The target was a thiol:disulfide interchange protein from Pseudomonadota, a member of a family that helps other proteins form disulfide bonds.

Target sequence: MTIRRILSALVLVLGLARAAGAAEYEPLAQPLPTADPAKVEVVEVFWYGCPHCYRLLPYMERWLRHKPDYVLYRRLPGILRPEWALHARAYYTAEILGVADELHRPLFDAIHAERRPLDTEQALEDFFAEHGVDREAFRRTFRSFAVETRVRQARALMQRYGVQGTPTVIVNGKYRTDGSMAGSYADLVRVVQQLVEREAEALRR

The binder was a minibinder of 68 residues that presented a four-stranded sheet.

Starting sequence: DDLEYERFVIRHGDRSLVMDVAFEDGVYKLLAEVYDSDGRLLDIKAFKTRDPDAVLRKMREYARRFRR

Predicted structure:
Amino acid sequence: MTIRRILSALVLVLGLARAAGAAEYEPLAQPLPTADPAKVEVVEVFWYGCPHCYRLLPYMERWLRHKPDYVLYRRLPGILRPEWALHARAYYTAEILGVADELHRPLFDAIHAERRPLDTEQALEDFFAEHGVDREAFRRTFRSFAVETRVRQARALMQRYGVQGTPTVIVNGKYRTDGSMAGSYADLVRVVQQLVEREAEALRR
Amino acid sequence: DDLEYERFVIRHGDRSLVMDVAFEDGVYKLLAEVYDSDGRLLDIKAFKTRDPDAVLRKMREYARRFRR
Repeated sequence: MTIRRILSALVLVLGLARAAGAAEYEPLAQPLPTADPAKVEVVEVFWYGCPHCYRLLPYMERWLRHKPDYVLYRRLPGILRPEWALHARAYYTAEILGVADELHRPLFDAIHAERRPLDTEQALEDFFAEHGVDREAFRRTFRSFAVETRVRQARALMQRYGVQGTPTVIVNGKYRTDGSMAGSYADLVRVVQQLVEREAEALRR
Repeated sequence: DDLEYERFVIRHGDRSLVMDVAFEDGVYKLLAEVYDSDGRLLDIKAFKTRDPDAVLRKMREYARRFRR
């Protein structure tokens, strides 16, 4: 039995004592190191096909415009069903090709506002090409071992974060919150900001 | 629950190396990602093996090259 499993069991017991429905966020069973320990990491777990993620988008965009330098924002494509893996592959393809931020809102707009069926590799290739991505570069990257590995590890990471729905936000590898826990998309951003400020204060100590 | 997942992070200047190691069905899967200070992906490498010593050697290799 690893020290990690012992610590996880203790945290789960303490977490179960919290009153249901009153918590705006929950601690993770086991904290995960972030990409930069000198910053506060915010991970948004999303799915391009998620209507709630699309509705959250303008709130997160506004928050990101005013993001302090001590915050590191990252995205994680969620895979709660097998068919979501296609969009996770698209996200990691876009990230490797350097266009993930550029295509983020356009992919959501295409799916939700324009009602385009971006549910096949061919449809995604066509969409990327419309936005200036070379078709051969897309195909090579989309089918690559690196993307496949990232998709498989995204599943493991979602389990480690305890993600049960999208959108979910992970703060500093320690806390999980979502729209249901926070009460609204505006409240979700408020809870995220509160956790970020608390974690930033702890880092300065 | 049977999935073991560990993350190792190394900083060098304004860049970070994030190495995720998952162990599933007897296979170690190593993903090494290099990020700049804004979180932009600069490099990515993936490696898999059934040999735990090979994954450690690969992680040391990636760390050494990253620090150069």

The site on the target comprised a helical face from Phe145 to Arg160, a loop from Leu32 to Lys39, a strand bearing Arg74, and the helical residues Glu95 and Ile96. Each trial mutated the best binder so far, termed the parent. All structures and effects on binding were computational predictions, and none was measured.

## Trial 1: Lys29 to Tyr

Binder Lys29, on strand 3, lay near the like-charged target Arg152 and made a backbone hydrogen bond to target Gln153. The Tyr mutant looked like a large improvement in predicted binding and became the parent. The ring rested against Arg152, the hydrogen bond survived, and binder Asp20 gained packing against Gln153. Replacing repulsion with aromatic contact probably explained the gain.

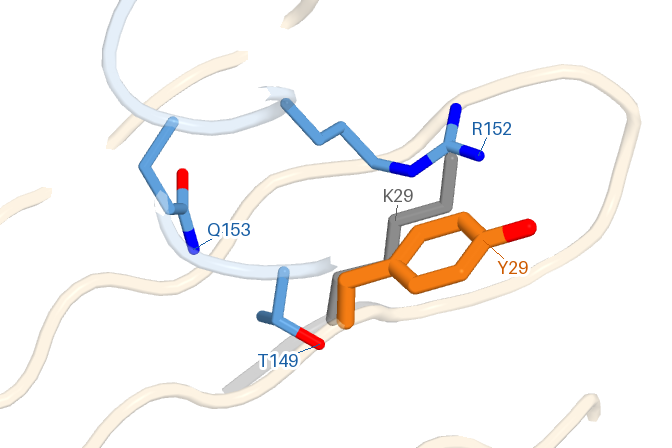
Lys29 to Tyr, with the old side chain gray, the new one orange, and target Thr149, Arg152 and Gln153 blue. Dashes in these pictures mark polar contacts in a single prediction; the text counts only contacts that most of the models share.

## Trial 2: Glu33 to Ser

Binder Glu33, on strand 3, formed a salt bridge with target Arg150. Grafting Ser onto the parent loosened its predicted grip. Ser33 found no lasting partner, and binder Asp20 and Tyr29 lost their backbone hydrogen bonds to target Gln153, although Asp20 formed another bond to it. A short, neutral side chain apparently could not replace the charge pair.

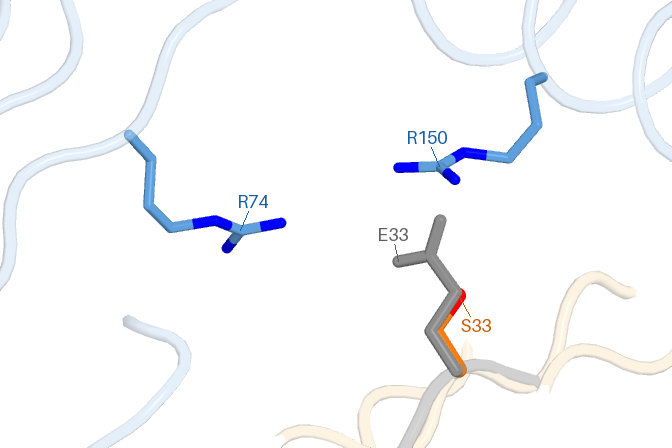
Glu33 to Ser, with target Arg74 and Arg150.

## Trial 3: Tyr5 to Pro

Binder Tyr5, in a loop, lay against target Leu32, Ala156 and Leu157 and made a backbone hydrogen bond to Arg160. The Pro mutant was predicted to underperform the parent. Only a glancing contact with Arg160 remained, perhaps because proline constrained the loop backbone.

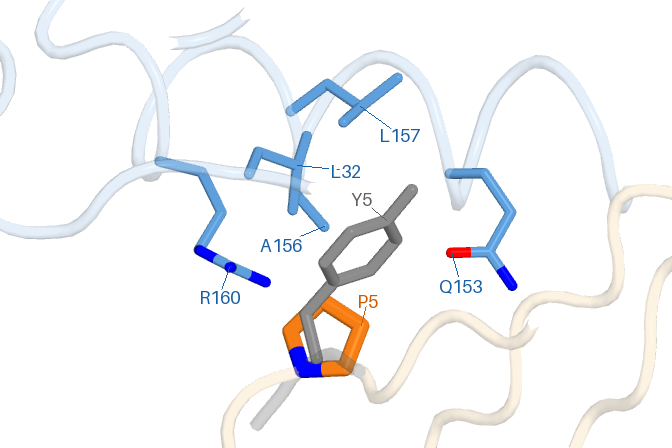
Tyr5 to Pro, with target Leu32, Gln153, Ala156, Leu157 and Arg160.

## Trial 4: Leu31 to Ile

Binder Leu31, on strand 3, sat against target Thr149, Arg150 and Gln153. In the prediction, the Ile mutant looked no different from the parent, which was retained. Ile touched the same residues, suggesting that this patch accepted either aliphatic shape.

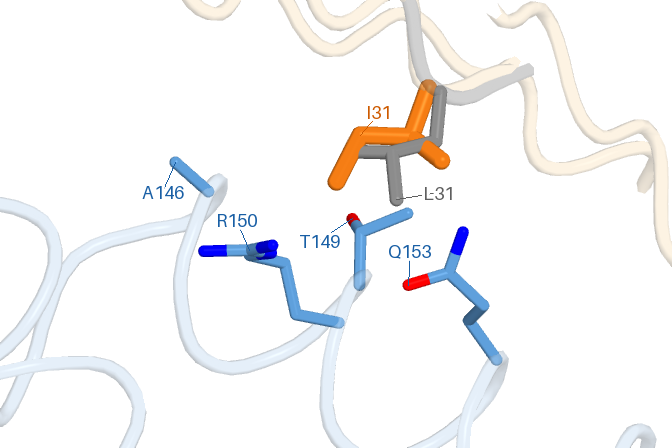
Leu31 to Ile, with target Ala146, Thr149, Arg150 and Gln153.

## Trial 5: Ile44 to Trp

Binder Ile44, on strand 4, contacted target Ile96 and Arg150. Introducing Trp greatly weakened the modelled grip. Trp44 exchanged both partners for target Ala146, and binder Tyr35 lost its hydrogen bond to Arg150. The indole was probably too bulky for this space.

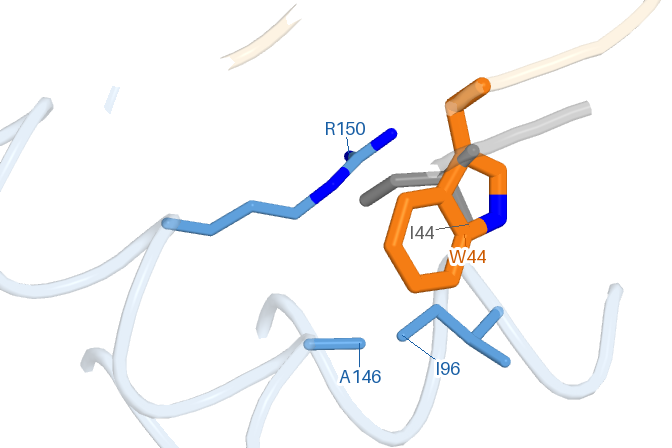
Ile44 to Trp, with target Ile96, Ala146 and Arg150.

## Trial 6: Arg7 to Val

Binder Arg7, on strand 1, touched target Leu32 and Pro33, hydrogen-bonded to the Pro33 backbone, and lay near target Arg74. The Val mutant was predicted to perform like the parent and was not kept. Val7 retained only the Pro33 packing, so relief of charge repulsion may have offset the lost contacts.

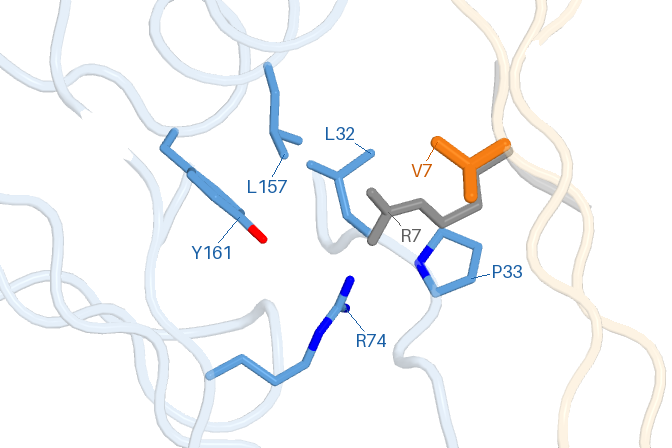
Arg7 to Val, with target Leu32, Pro33, Arg74, Leu157 and Tyr161.

## Trial 7: Tyr5 to Ala

The ring of binder Tyr5 covered target Leu32, Ala156 and Leu157. The Ala mutant looked like a step backward in predicted binding. Ala5 kept the backbone bond to target Arg160 but lost the packing, while binder Asp20 and Tyr29 lost their backbone bonds to target Gln153. Whether these losses caused the decline was uncertain.

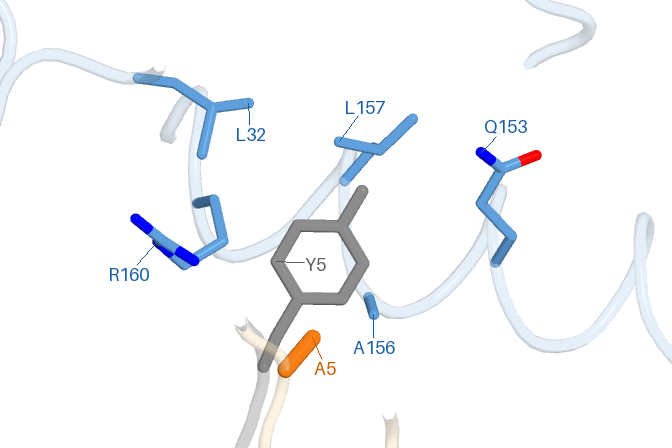
Tyr5 to Ala, with target Leu32, Gln153, Ala156, Leu157 and Arg160.

## Trial 8: Asp20 to Thr and Tyr29 to Glu

Binder Asp20, on strand 2, and Tyr29 both engaged target Gln153, and Tyr29 also lay against target Arg152. Grafting Thr20 and Glu29 onto the parent loosened its computed grip considerably. Thr20 hardly reached Gln153. Glu29 formed a salt bridge with Arg152, but binder Glu24 lost its own, so the new pair may merely have displaced an existing one. The two mutations' effects could not be separated.

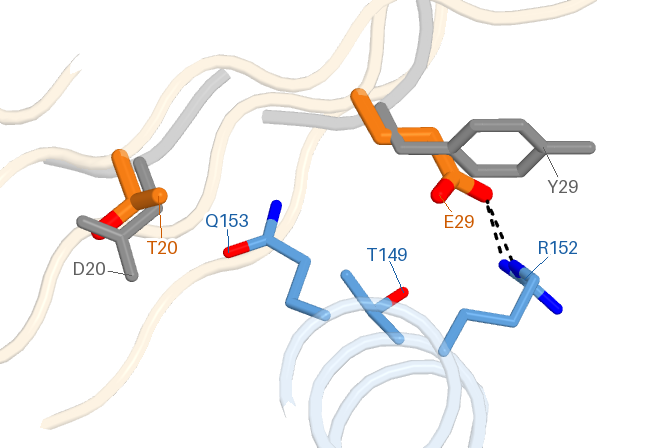
Tyr29 to Glu and Asp20 to Thr, with target Thr149, Arg152 and Gln153.

## Trial 9: Ala46 to Ser

Binder Ala46, on strand 4, nestled against target Phe145 and Thr149. The Ser mutant was predicted to fall far short of the parent. Both contacts persisted, while binder Tyr35 lost its hydrogen bond to target Arg150 and binder Glu33 gained a salt bridge to target Arg74. Burying a hydroxyl in a largely nonpolar contact may have been costly.

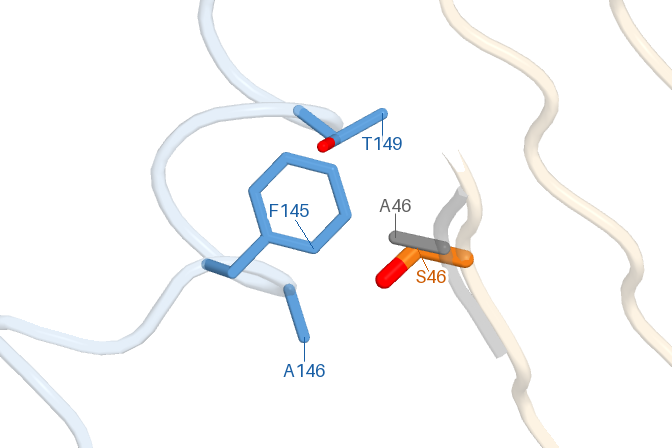
Ala46 to Ser, with target Phe145, Ala146 and Thr149.

## Trial 10: Tyr5 to Ser

Binder Tyr5 joined target Leu32 to the helical Ala156 and Leu157 through its packing. The Ser mutant looked about equal to the parent in predicted binding and was not adopted. Like Ala, Ser kept only the backbone bond to target Arg160. The contacts did not explain why Ser fared better, but the ring was evidently dispensable.

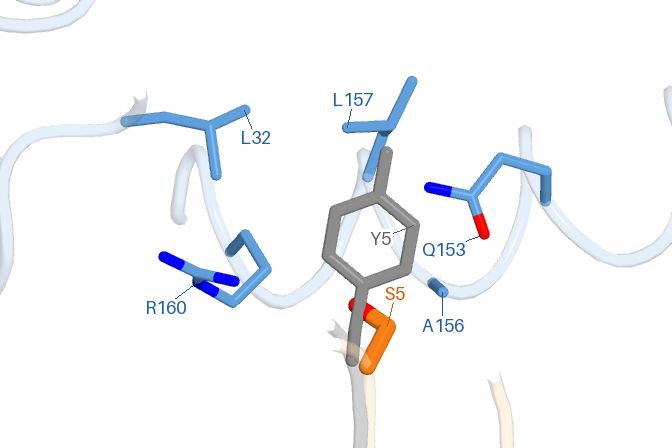
Tyr5 to Ser, with target Leu32, Gln153, Ala156, Leu157 and Arg160.

## Trial 11: Tyr35 to Asp

Binder Tyr35, on strand 3, hydrogen-bonded to target Arg74 and Arg150 and leaned on Arg74. Substituting Asp sharply weakened the predicted grip. Asp35 held no stable contact, and the binder adopted a different pose. Despite its complementary charge, Asp probably lacked the reach and packing surface of tyrosine.

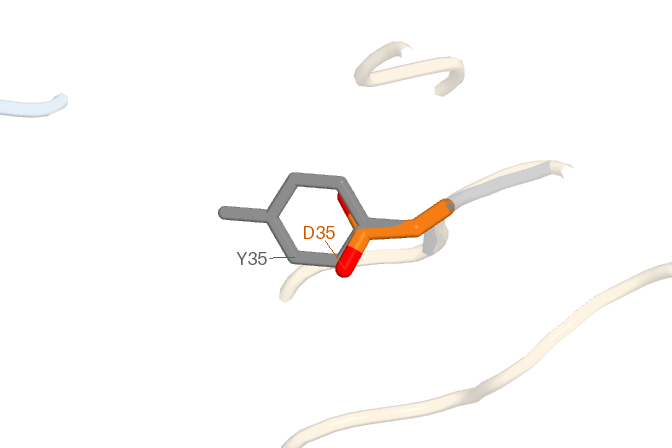
Tyr35 to Asp, with the old binder laid onto the new pose and no target residue close enough to draw.

## Trial 12: Ala46 to Leu and Phe47 to Met

On binder strand 4, Ala46 contacted target Phe145 and Thr149, whereas its neighbour Phe47 only grazed Phe145. The double mutant was predicted to underperform the parent by a wide margin. Leu46 added target Ala146 and Met47 stayed peripheral, but binder Leu31 lost target Thr149 and Arg150. The larger Leu may have propped the sheet away from the helix, although Met47 could also have contributed.

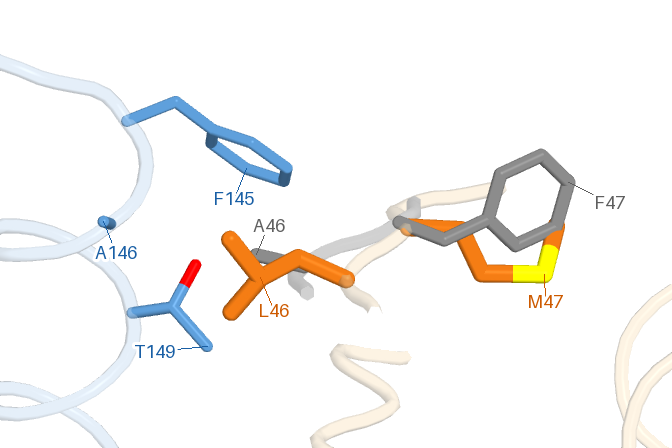
Ala46 to Leu and Phe47 to Met, with target Phe145, Ala146 and Thr149.

## Trial 13: Lys48 to Gln

Binder Lys48, on strand 4, lay against target Phe145. The Gln mutant looked like a setback for predicted binding. Gln48 still touched the ring, but packing was lost between binder Ile44 and target Ile96, and between binder Asp20 and target Gln153. Lysine's long chain and positive charge may have suited the aromatic ring better.

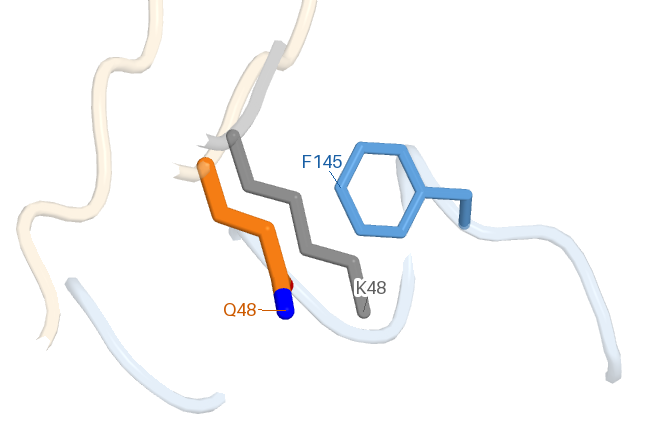
Lys48 to Gln, with target Phe145.

## Trial 14: Tyr35 to Glu

Binder Tyr35 bridged target Arg74 and Arg150. Placing Glu there greatly loosened the modelled grip. Glu35 made no persistent contact, and binder Leu41 lost its packing against target Glu95. Together with the Asp result, this suggested that negative charge could not replace the ring and its hydroxyl.

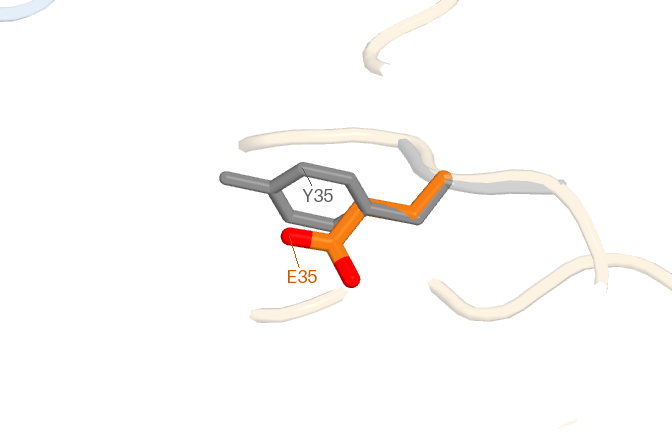
Tyr35 to Glu, with the old binder laid onto the new pose and no target residue close enough to draw.

## Trial 15: Tyr29 to Trp

Binder Tyr29 rested on target Arg152 and made a backbone bond to target Gln153. The Trp mutant was predicted to match the parent, so Tyr stayed. Trp29 kept both interactions and also reached target Phe145, Glu148 and Thr149. An aromatic ring beside Arg152 seemed sufficient, with extra surface adding little.

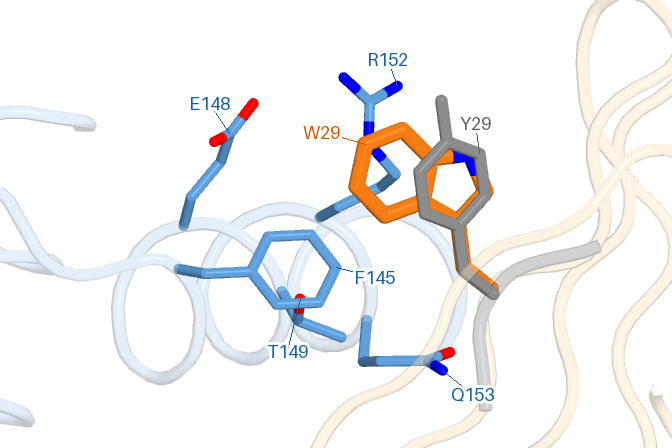
Tyr29 to Trp, with target Phe145, Glu148, Thr149, Arg152 and Gln153.

## Trial 16: Val18 to Tyr and Ser37 to Tyr

Binder Val18, on strand 2, touched target Ala35, and binder Ser37, in a loop, made a backbone bond to target Lys39. The double mutant looked like a large step backward in computed binding. Tyr18 added hydrogen bonds to target Glu41 and the Ala35 backbone, and Tyr37 added packing against Lys39. However, binder Ser16 lost its bond to Ala35, and binder Arg7 lost target Leu32. Crowding along the target loop was plausible, though neither mutation was tested alone.

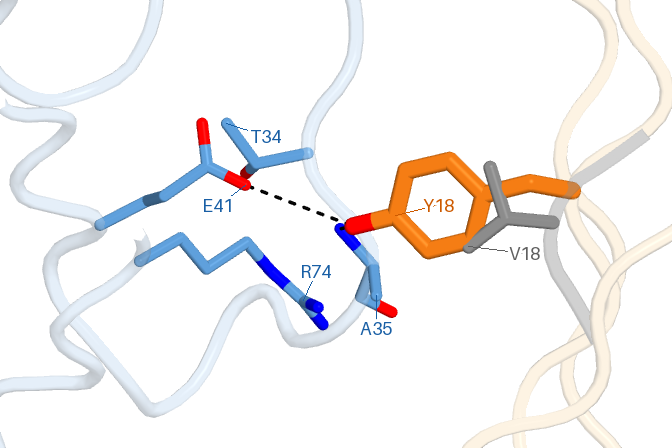
Val18 to Tyr, with target Thr34, Ala35, Glu41 and Arg74.

## Trial 17: Ile44 to Val

Binder Ile44 lay against target Ile96 and Arg150. Grafting Val onto the parent improved its predicted grip, and the mutation was carried forward. Val44 kept both partners and added target Ala146. The smaller branched side chain probably fitted more easily, consistent with the poor result for Trp.

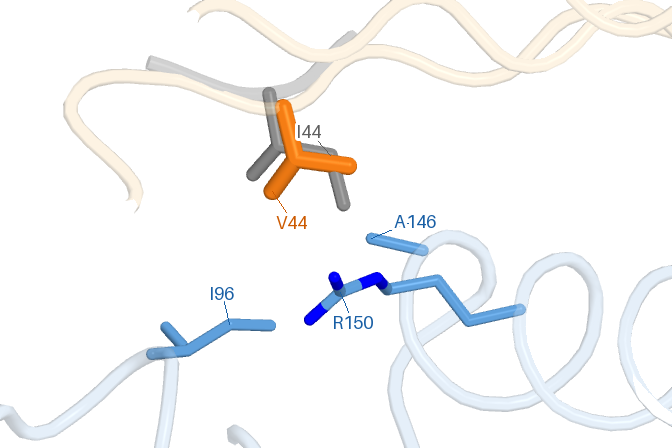
Ile44 to Val, with target Ile96, Ala146 and Arg150.

## Trial 18: Tyr5 to Phe and Lys45 to Glu

Binder Tyr5 contacted target Leu32, Ala156, Leu157 and Arg160, whereas binder Lys45, on strand 4, had no regular target partner. The double mutant was predicted to outperform the parent and replaced it. Phe5 lost the backbone bond to Arg160 but extended its packing to Arg160 and target Gln153, and binder Leu3 engaged target Arg155 and Gln159. Binder Asp20 and Tyr29 lost their backbone bonds to Gln153. The loop may have seated better, but Glu45, though still without a partner, could have complemented this arginine-rich site at a distance. Neither mutation could be credited alone.

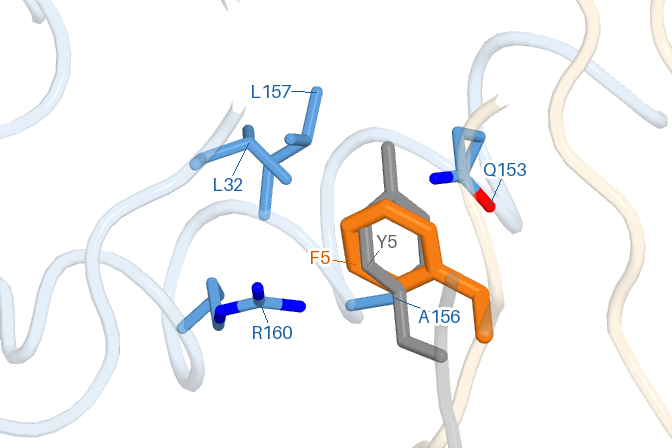
Tyr5 to Phe, with target Leu32, Gln153, Ala156, Leu157 and Arg160.

## The final design and the target's preferences

The best design combined Tyr5 to Phe, Lys29 to Tyr, Ile44 to Val and Lys45 to Glu. It was predicted to bind far better than the start, with a confidently modelled interface.

Final sequence: DDLEFERFVIRHGDRSLVMDVAFEDGVYYLLAEVYDSDGRLLDVEAFKTRDPDAVLRKMREYARRFRR

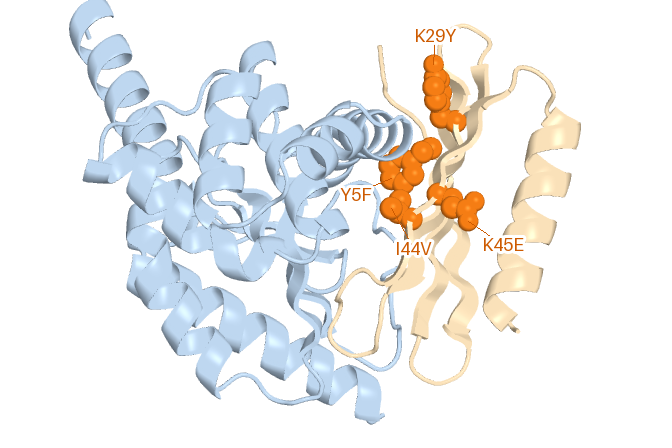
The final complex, with the target pale blue, the binder pale orange, and side chains that differ from the start as orange spheres.

Strands 3 and 4 of the binder appeared to carry the interface. On strand 3, the predictions favored an aromatic residue at position 29 against target Arg152, Leu or Ile at 31 against the helix, Glu33 paired with target Arg150, and Tyr35 spanning target Arg74 and Arg150. On strand 4, they favored compact nonpolar residues, with Val44 against target Ile96 and Ala46 against target Phe145, and Lys48 beside that same ring. In the binder loop, Phe5 was favored in combination with Glu45, while Ser5 was tolerated and Pro and Ala were not.

The predictions disfavored Lys at binder position 29, acids at 35, a bulky ring at 44 and a hydroxyl at 46. They also disfavored the pairs Thr20 with Glu29, Leu46 with Met47, and Tyr18 with Tyr37. In each pair, new contacts came at the expense of established ones, suggesting that fit to this target mattered more than added bulk or charge.